Scientist: The target is a four helix bundle protein from an unclassified Mesorhizobium, possibly just one domain of it, and the binder is a 90-residue minibinder.

Target sequence: MNQQFKIQTLFRRLGRLGGMAWCIELHRRSLLSASWFSRRRDRLGTSALHNIAILTGLKISRFLERTAWRHLAQRQARTMLEAEQKSLYVIAAIFARPKTMQDGDVSEIVASVAKFKGRLGELLGKVGR

Starting design: NDDEEMSDFERWANKMKNELYKEAEAMEDEEEKERSKKSIKRRARYITEIARSFGYELDFPPGGDDPAVKKPKKGKKRRLDFDAAFGQFQ

In silico complex, binder last:
């Protein structure tokens, strides 16, 4: 629907304005929202209206999370600080997300920080070799 | 190789993988348990691929096993705080 396209465009524009940190924050909030609704779904009561609201919120939150992840994954790191932020967040998020990364996400993320890969290896704890 | 100190990143990654496997083993439903283990293995492989692209070869033993046991050495300075980053998902 047109609202979904507007939301995707807003994520893209907010990410451009706020840089890497904003892309990360948008994804983090959508993931936490999806987790919140998922836990509430596990404890649904007897109210039909309440149950519908929880399931709808879950569906919307999962859509927002997937959209924000795609925009985060493709965003090029422009500075070493952005590359550090992205690499740290993505690695932590892979363990935090129960959902599978899609094919090509690894390659896209690596390509987006490739300019800084040697320095990123040093920060992971490798001696400069 | 057994004398080399494990990096903070490698220690953290193995800790996270092992914690997730422990949660999966506690599941009563064998089908859900197996799905969880497969998911953890796949996520660990993605992290291995990312680290390899940066020139770091992770020691990730299969099936939730610990890497070769090593005595902890005094902490090294860390530039990336993976524990704090993961905690933002709690």
């Amino acid at each position: 629907m047109n609202q979904q396209f507007k939301i995707q465009t807003l994520f893209r524009r907010l990410g451009r304005l706020g840089g890497m940190a904003w892309c990360i924050e948008l994804h983090r909030r959508s993931l936490l929202s999806a987790s919140w609704f998922s836990r509430r779904r596990d404890r649904l009561g007897t109210s039909a209206l309440h149950n519908i609201a929880i399931l709808t919120g879950l569906k919307i939150s999962r859509f927002l999370e997937r959209t924000a992840w795609r925009h985060l994954a493709q965003r090029q790191a422009r500075t070493m600080l952005e590359a550090e932020q992205k690499s740290l967040y993505v690695i932590a998020a892979i363990f935090a997300r129960p959902k599978t990364m899609q094919d090509g996400d690894v390659s896209e993320i690596v390509a987006s920080v490739a300019k800084f890969k040697g320095r990123l290896g040093e920060l992971l704890g490798k001696v400069g070799r | 190789n057994d004398d080399e100190e494990m990096s903070d990143f490698e220690r953290w990654a193995n800790k996270m993988k092992n914690e997730l496997y422990k949660e999966a083993e506690a599941m009563e439903d064998e089908e859900e348990k197996e799905r969880s283990k497969k998911s953890i293995k796949r996520r660990a492989r993605y992290i291995t691929e990312i680290a390899r692209s940066f020139g770091y070869e992770l020691d990730f033993p299969p099936g939730g096993d610990d890497p070769a046991v090593k005595k902890p050495k005094k902490g090294k300075k860390r530039r990336l705080d993976f524990d704090a980053a993961f905690g933002q998902f709690q």

Where is the site?

Colleague: Mainly along the target's helices, around Leu88 to Ala96 and Val106 to Leu124, plus the loop holding Met101 and a patch at Arg28 and Leu31. Every structure and outcome here is predicted, with no binding measured.

Scientist: The first trial mutates the binder with Lys17Glu + Ile47Gly. What happens?

Colleague: Predicted affinity falls sharply, and no reliable pose emerges. Lys17, in the binder's first helix, only grazes target Phe95, but Ile47, in the second, lies against target Ile91, Ile94 and Phe95. Glycine probably leaves a cavity and loosens the helix.

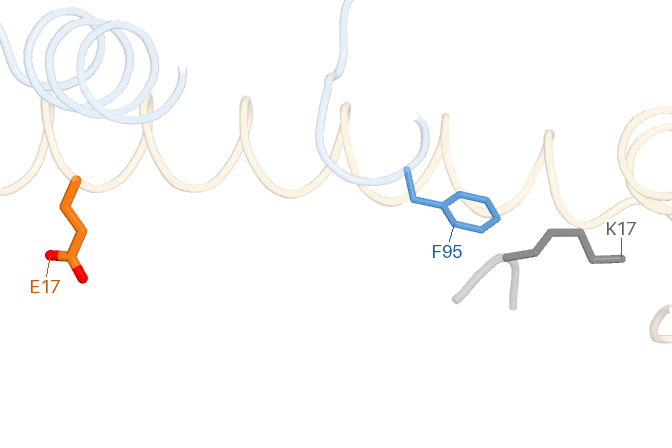
Lys17Glu near target Phe95, overlaid on the earlier pose, with the old side chain gray, the new one orange and target residues blue. Here and below, any dashes link polar atoms that lie close in one sampled model; the text goes by what most predictions agree on, which may be fewer bonds.

Scientist: And Phe9Asp + Trp12Ile + Phe54Glu + Ala85Trp?

Colleague: This is expected to hurt badly, with no dependable placement. Binder Phe9 and Trp12 both cover target Ile91, Phe54 meets target Val113, Lys117, Leu120 and Leu124, and Ala85 meets target Leu88. Burying acids in place of rings is likely costly.

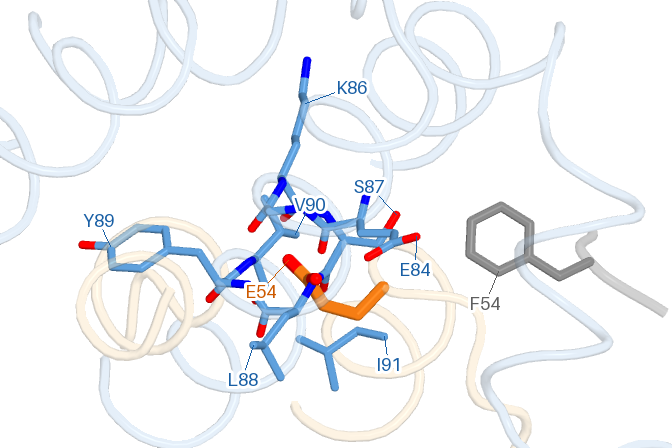
Phe54Glu overlaid on the earlier pose, with target Glu84 through Ile91.

Scientist: What about Arg43Glu + Glu49Asp + Ile50Val + Tyr56Ala?

Colleague: Predicted affinity is far lower, and the pose is uncertain. Binder Arg43 hydrogen-bonds to the backbone of target Phe95 and Arg97, and glutamate cannot donate such bonds. Valine may also shorten Ile50's reach to target Ile91.

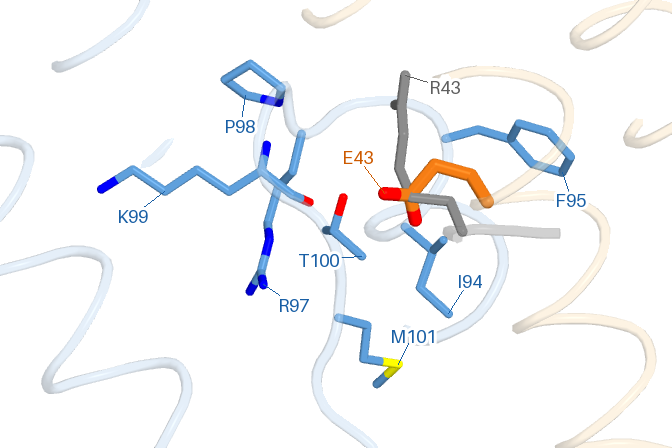
Arg43Glu with target Ile94, Phe95 and Arg97.

Scientist: Next is Met16Glu + Tyr46Leu + Glu49Pro + Leu80Trp.

Colleague: The predicted effect is strongly negative, leaving no trustworthy pose. Binder Met16 rests on target Phe95, Tyr46 on target Ile94, Met101 and Val106, and Leu80 on target Leu123. Any of these could suffer, and proline may kink the second helix.

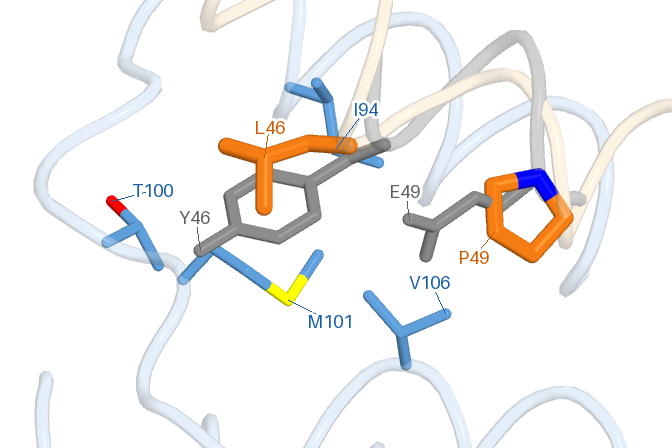
Tyr46Leu and Glu49Pro with target Ile94, Met101 and Val106.

Scientist: How does Arg43Glu + Tyr46His fare?

Colleague: It is predicted to weaken binding greatly, and the model cannot settle on a pose. Both original binder residues touch target Ile94 and bond to nearby target backbone, Tyr46 at Met101. Glutamate and the shorter histidine may undo both links.

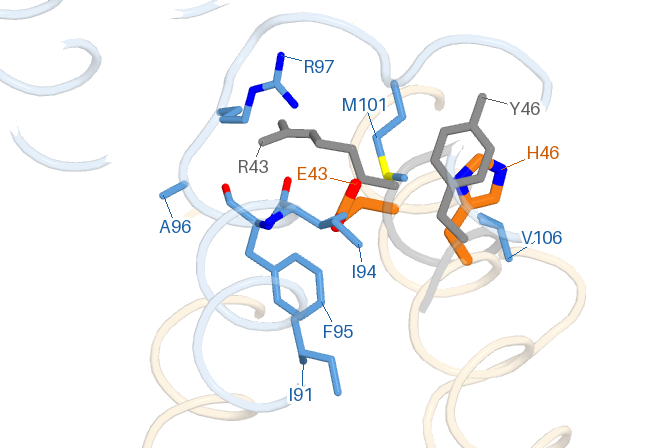
Tyr46His and Arg43Glu overlaid on the earlier pose, with target Ile94, Phe95, Arg97 and Met101.

Scientist: And Ile50Lys + Phe54Met + Phe82Arg + Phe89Tyr?

Colleague: Predicted affinity drops steeply, with no credible pose. Binder Ile50 and the third helix's Phe82 both touch target Ile91, and Phe82 also meets target Leu88 and Leu124. Positive charges probably suit that oily surface poorly.

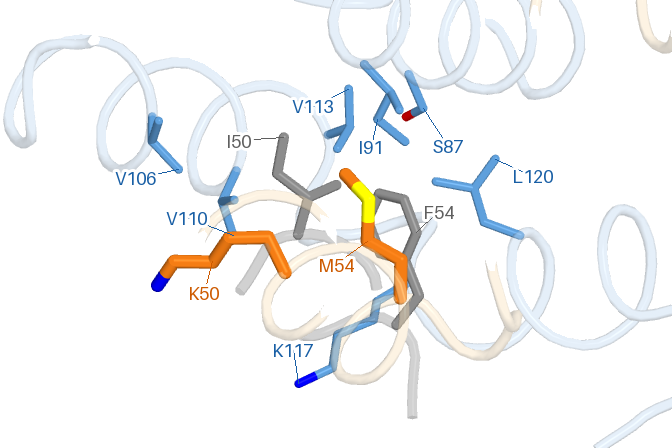
Phe54Met and Ile50Lys with target Ile91, Val113, Lys117 and Leu120.

Scientist: What does Leu20Thr + Glu49Ala do?

Colleague: It is expected to hurt considerably. Binder Leu20 sits against target Phe95, which the smaller, more polar threonine only brushes. Position 49 skims target Val106 either way. Reduced cover of Phe95 may matter, though the contacts hardly explain so large a fall.

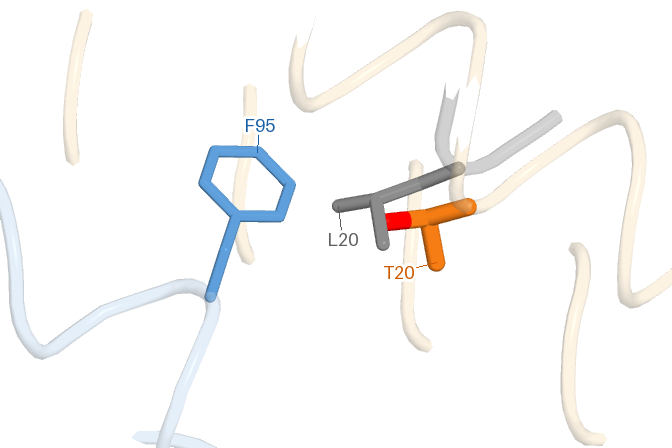
Leu20Thr beside target Phe95.

Scientist: Then Phe54Leu + Tyr56Phe?

Colleague: Predicted affinity is much lower. Binder Phe56 gains contact with target Gly121, Leu124 and Gly125, but Leu54 only skims target Val113, Lys117 and Leu120, where phenylalanine sits snugly. Binder Ile50 also leaves target Ile91. Leucine seems too small for this space.

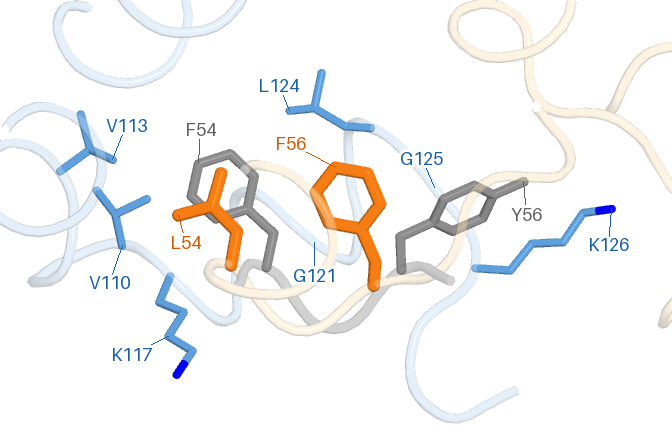
Phe54Leu and Tyr56Phe with target Val113, Lys117, Gly121 and Leu124.

Scientist: What of Ala13Ile + Lys17Ile + Ser53Arg + Gln88Leu?

Colleague: The predicted effect is heavily negative, and placement is unreliable. Binder Ala13 and Lys17 lie at the edge of target Phe95, Ser53 against target Val110, and Gln88 against target Arg28. Bulk at 13 or 53 might crowd the interface.

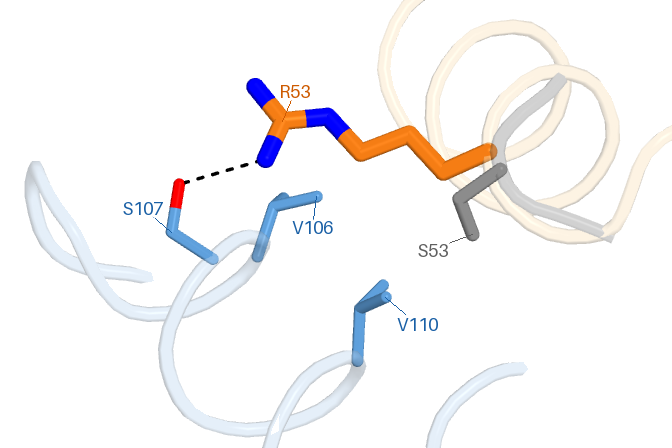
Ser53Arg with target Val106, Ser107 and Val110.

Scientist: And Ile47Leu + Phe54Tyr + Arg79Leu + Phe89Tyr?

Colleague: Predicted affinity falls a long way, without a convincing pose. Binder Phe89 lies among target Leu31, Tyr89, Ala92, Ala93 and Ala96. Tyrosine there or at 54 may bury an unpartnered hydroxyl, while leucine changes the shape at 47.

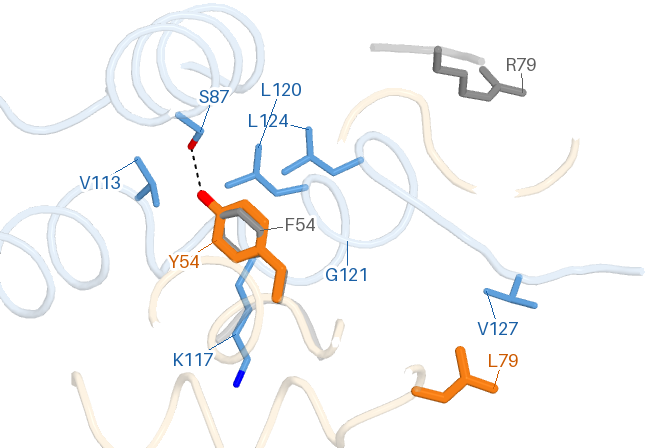
Phe54Tyr and Arg79Leu with target Val113, Lys117, Leu120 and Leu124.

Scientist: Suppose Phe54Tyr comes with Phe60Val instead?

Colleague: That is predicted to weaken binding severely, again with no firm pose. Binder Phe60 hardly reaches target Phe95, so suspicion falls on the hydroxyl at 54, near target Leu120 and Leu124. However, Phe60 might support the binder's own fold.

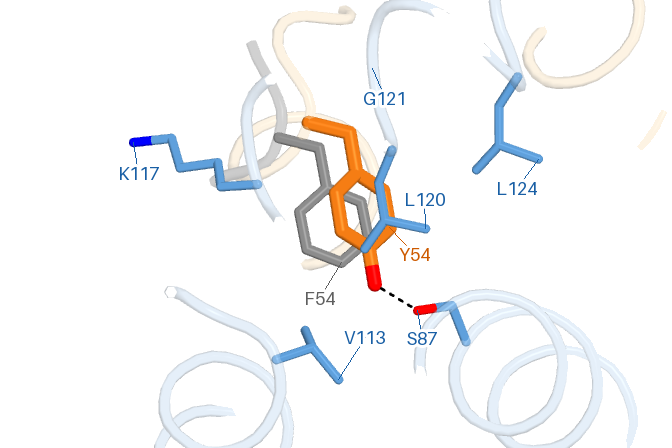
Phe54Tyr with target Ser87, Val113, Leu120 and Leu124.

Scientist: How about Ser7Met + Arg43Ala + Phe54Lys + Phe89Asp?

Colleague: Predicted affinity is far lower, and the pose is unresolved. Alanine cannot make binder Arg43's side-chain hydrogen bonds, and two rings facing nonpolar patches become charges. Lys54 might also repel target Lys117.

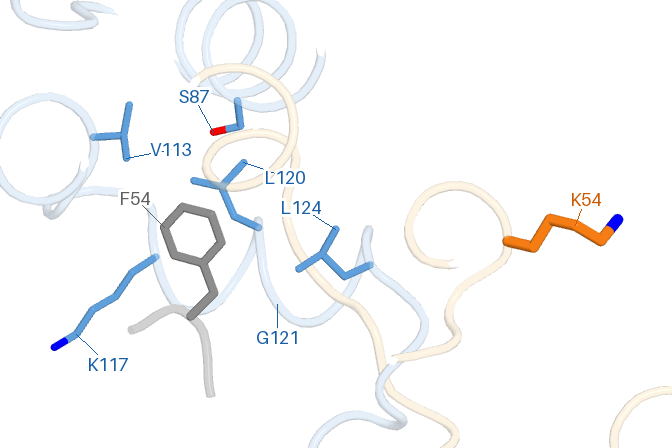
Phe54Lys overlaid on the earlier pose, with target Val113, Lys117 and Leu120.

Scientist: And Glu4Asp + Phe9Leu + Ile50Leu + Arg79Lys?

Colleague: These are expected to hurt a great deal, leaving placement in doubt. Binder Glu4 and Arg79 have no stable target contact, whereas Phe9 and Ile50 both meet target Ile91. Leucine keeps them nonpolar, so shape may matter too.

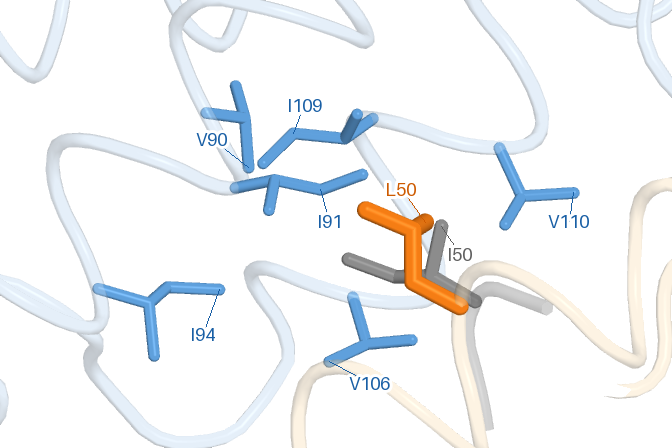
Ile50Leu with target Ile91, Ile94, Val106 and Val110.

Scientist: What comes of Phe9Val + Ser53Trp?

Colleague: A large negative effect is predicted, with no dependable pose. Valine probably cannot span target Ile91 and Leu124 as binder Phe9 does, and tryptophan may not fit where Ser53 meets target Val110.

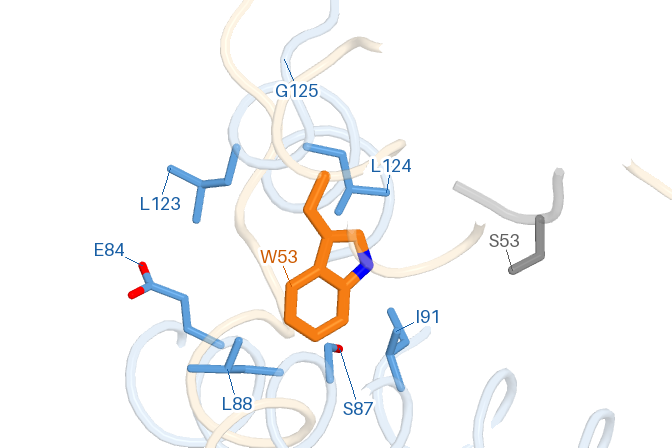
Ser53Trp overlaid on the earlier pose, with target Ser87, Leu88, Ile91 and Leu124.

Scientist: Now Gly55Phe + Phe82Met?

Colleague: Predicted affinity falls markedly. Binder Phe55 adds contact with target Gly121, Leu124 and Gly125, and binder Glu57 forms a salt bridge with target Lys117. But Met82 loses target Leu124, binder Trp12 loses target Ala92, and binder Ile50 loses target Ile91. Gains at the rim apparently cannot offset a looser centre.

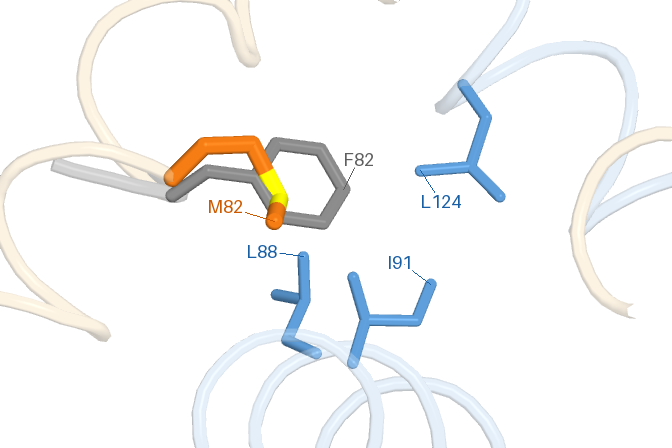
Phe82Met with target Leu88, Ile91 and Leu124.

Scientist: And Arg43Gln + Phe89Ile?

Colleague: Predicted affinity rises, making this the best design so far, so both mutations carry forward. Binder Gln43 hydrogen-bonds to the backbone of target Ile94, instead of Phe95 and Arg97, and touches target Pro98. Unlike glutamate or alanine, it remains a donor. Binder Ile89 gives up target Leu31 but reaches target Arg97, bonding to it through its own backbone. Either mutation could account for the gain.

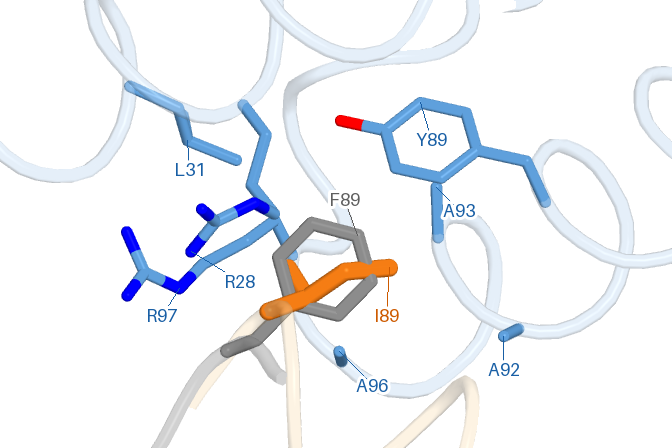
Phe89Ile with target Leu31, Tyr89, Ala92, Ala93, Ala96 and Arg97.

Scientist: On that design, what does Ile47Val + Phe86Tyr + Gln88Leu + Ile89Met do?

Colleague: It is expected to help, and becomes the best design so far, with all four kept. Binder Met89 loses target Arg97 but recovers target Leu31, perhaps through its longer, flexible chain. Val47 keeps target Ile94 and Phe95 while releasing Ile91. Tyr86 still covers target Phe95 and Ala96, and binder Leu88 retains the backbone bond to target Arg28. Elsewhere, binder Trp12 regains target Ala92. No single mutation can take the credit.

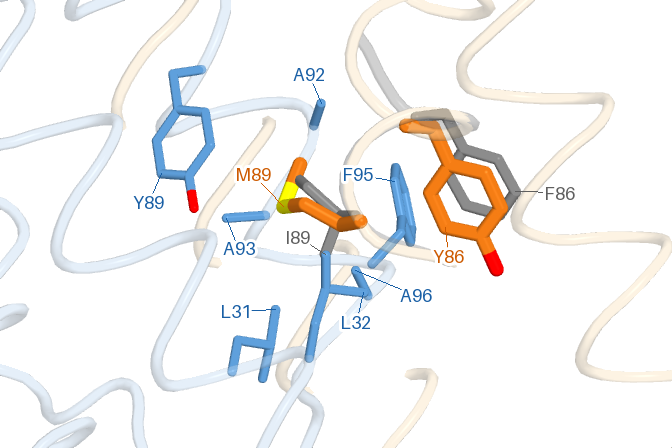
Ile89Met and Phe86Tyr with target Leu31, Tyr89, Ala92, Phe95 and Ala96.

Scientist: From there, Leu20Met + Tyr46Asn + Phe82Trp + Tyr86Ile?

Colleague: Predicted affinity is much lower, and the pose shifts. Binder Met20 keeps target Phe95, but Asn46 loses target Ile94, Gln102 and Asp103. Trp82 makes no lasting contact, and Ile86 trades target Phe95 and Ala96 for Tyr89. The original rings probably fit these surfaces more closely.

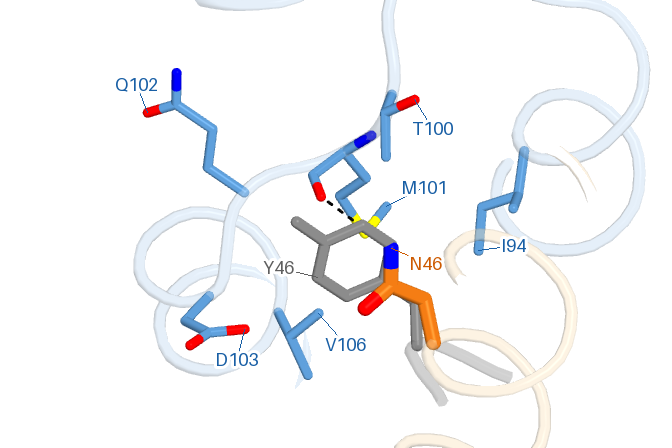
Tyr46Asn with target Ile94, Met101, Asp103 and Val106.

Scientist: And Gly55Ala + Phe82His + Ala85Gln + Tyr86Trp?

Colleague: This is predicted to weaken binding substantially, with no reliable pose. Binder Phe82 and Ala85 both touch target Leu88, so histidine and glutamine would put polar groups against a hydrocarbon. Tryptophan may also crowd target Phe95 and Ala96.

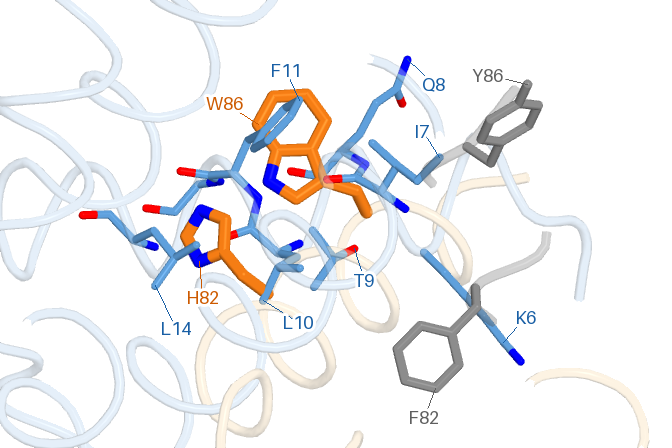
Phe82His and Tyr86Trp overlaid on the earlier pose, with target Lys6 through Arg12 and Leu14.

Scientist: Which design is best overall?

Colleague: The one with Arg43Gln + Ile47Val + Phe86Tyr + Gln88Leu + Phe89Met relative to the start. Its predicted affinity is far higher, and its interface is modelled with confidence.

Final design: NDDEEMSDFERWANKMKNELYKEAEAMEDEEEKERSKKSIKRQARYVTEIARSFGYELDFPPGGDDPAVKKPKKGKKRRLDFDAAYGLMQ

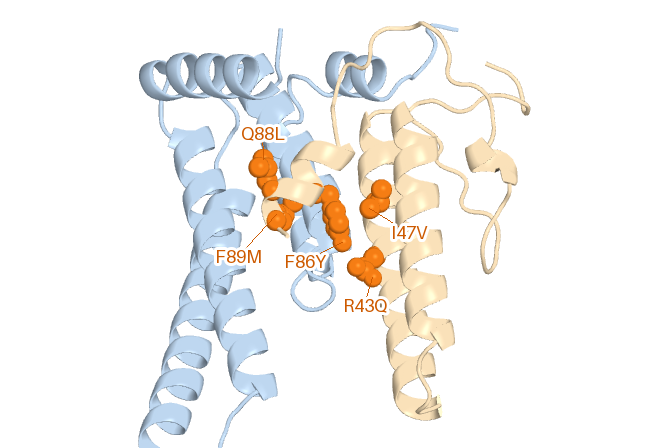
The final complex, with the target pale blue, the binder pale orange and side chains that differ from the start as orange spheres.

Scientist: So what does this target want from a binder?

Colleague: The predictions favor close nonpolar cover of target Ile91, Ile94, Phe95 and Leu124. On the binder, that means phenylalanine at 9, 54 and 82, aromatics at 12 and 86, and aliphatic side chains at 16, 20, 47 and 50. Methionine at 89 suits the patch around target Leu31 and Ala92.

Near the target's loop, they favor hydrogen bonding: binder Gln43 to the backbone of target Ile94 and Phe95, and binder Tyr46 to the backbone of target Met101 and to Asp103, which also pairs with binder Arg45.

They disfavor charges on the nonpolar face, bulk at binder positions 53 and 85, glycine or proline in the second helix, and even close substitutes for Phe54. Since every trial combines mutations, each of these preferences remains an inference.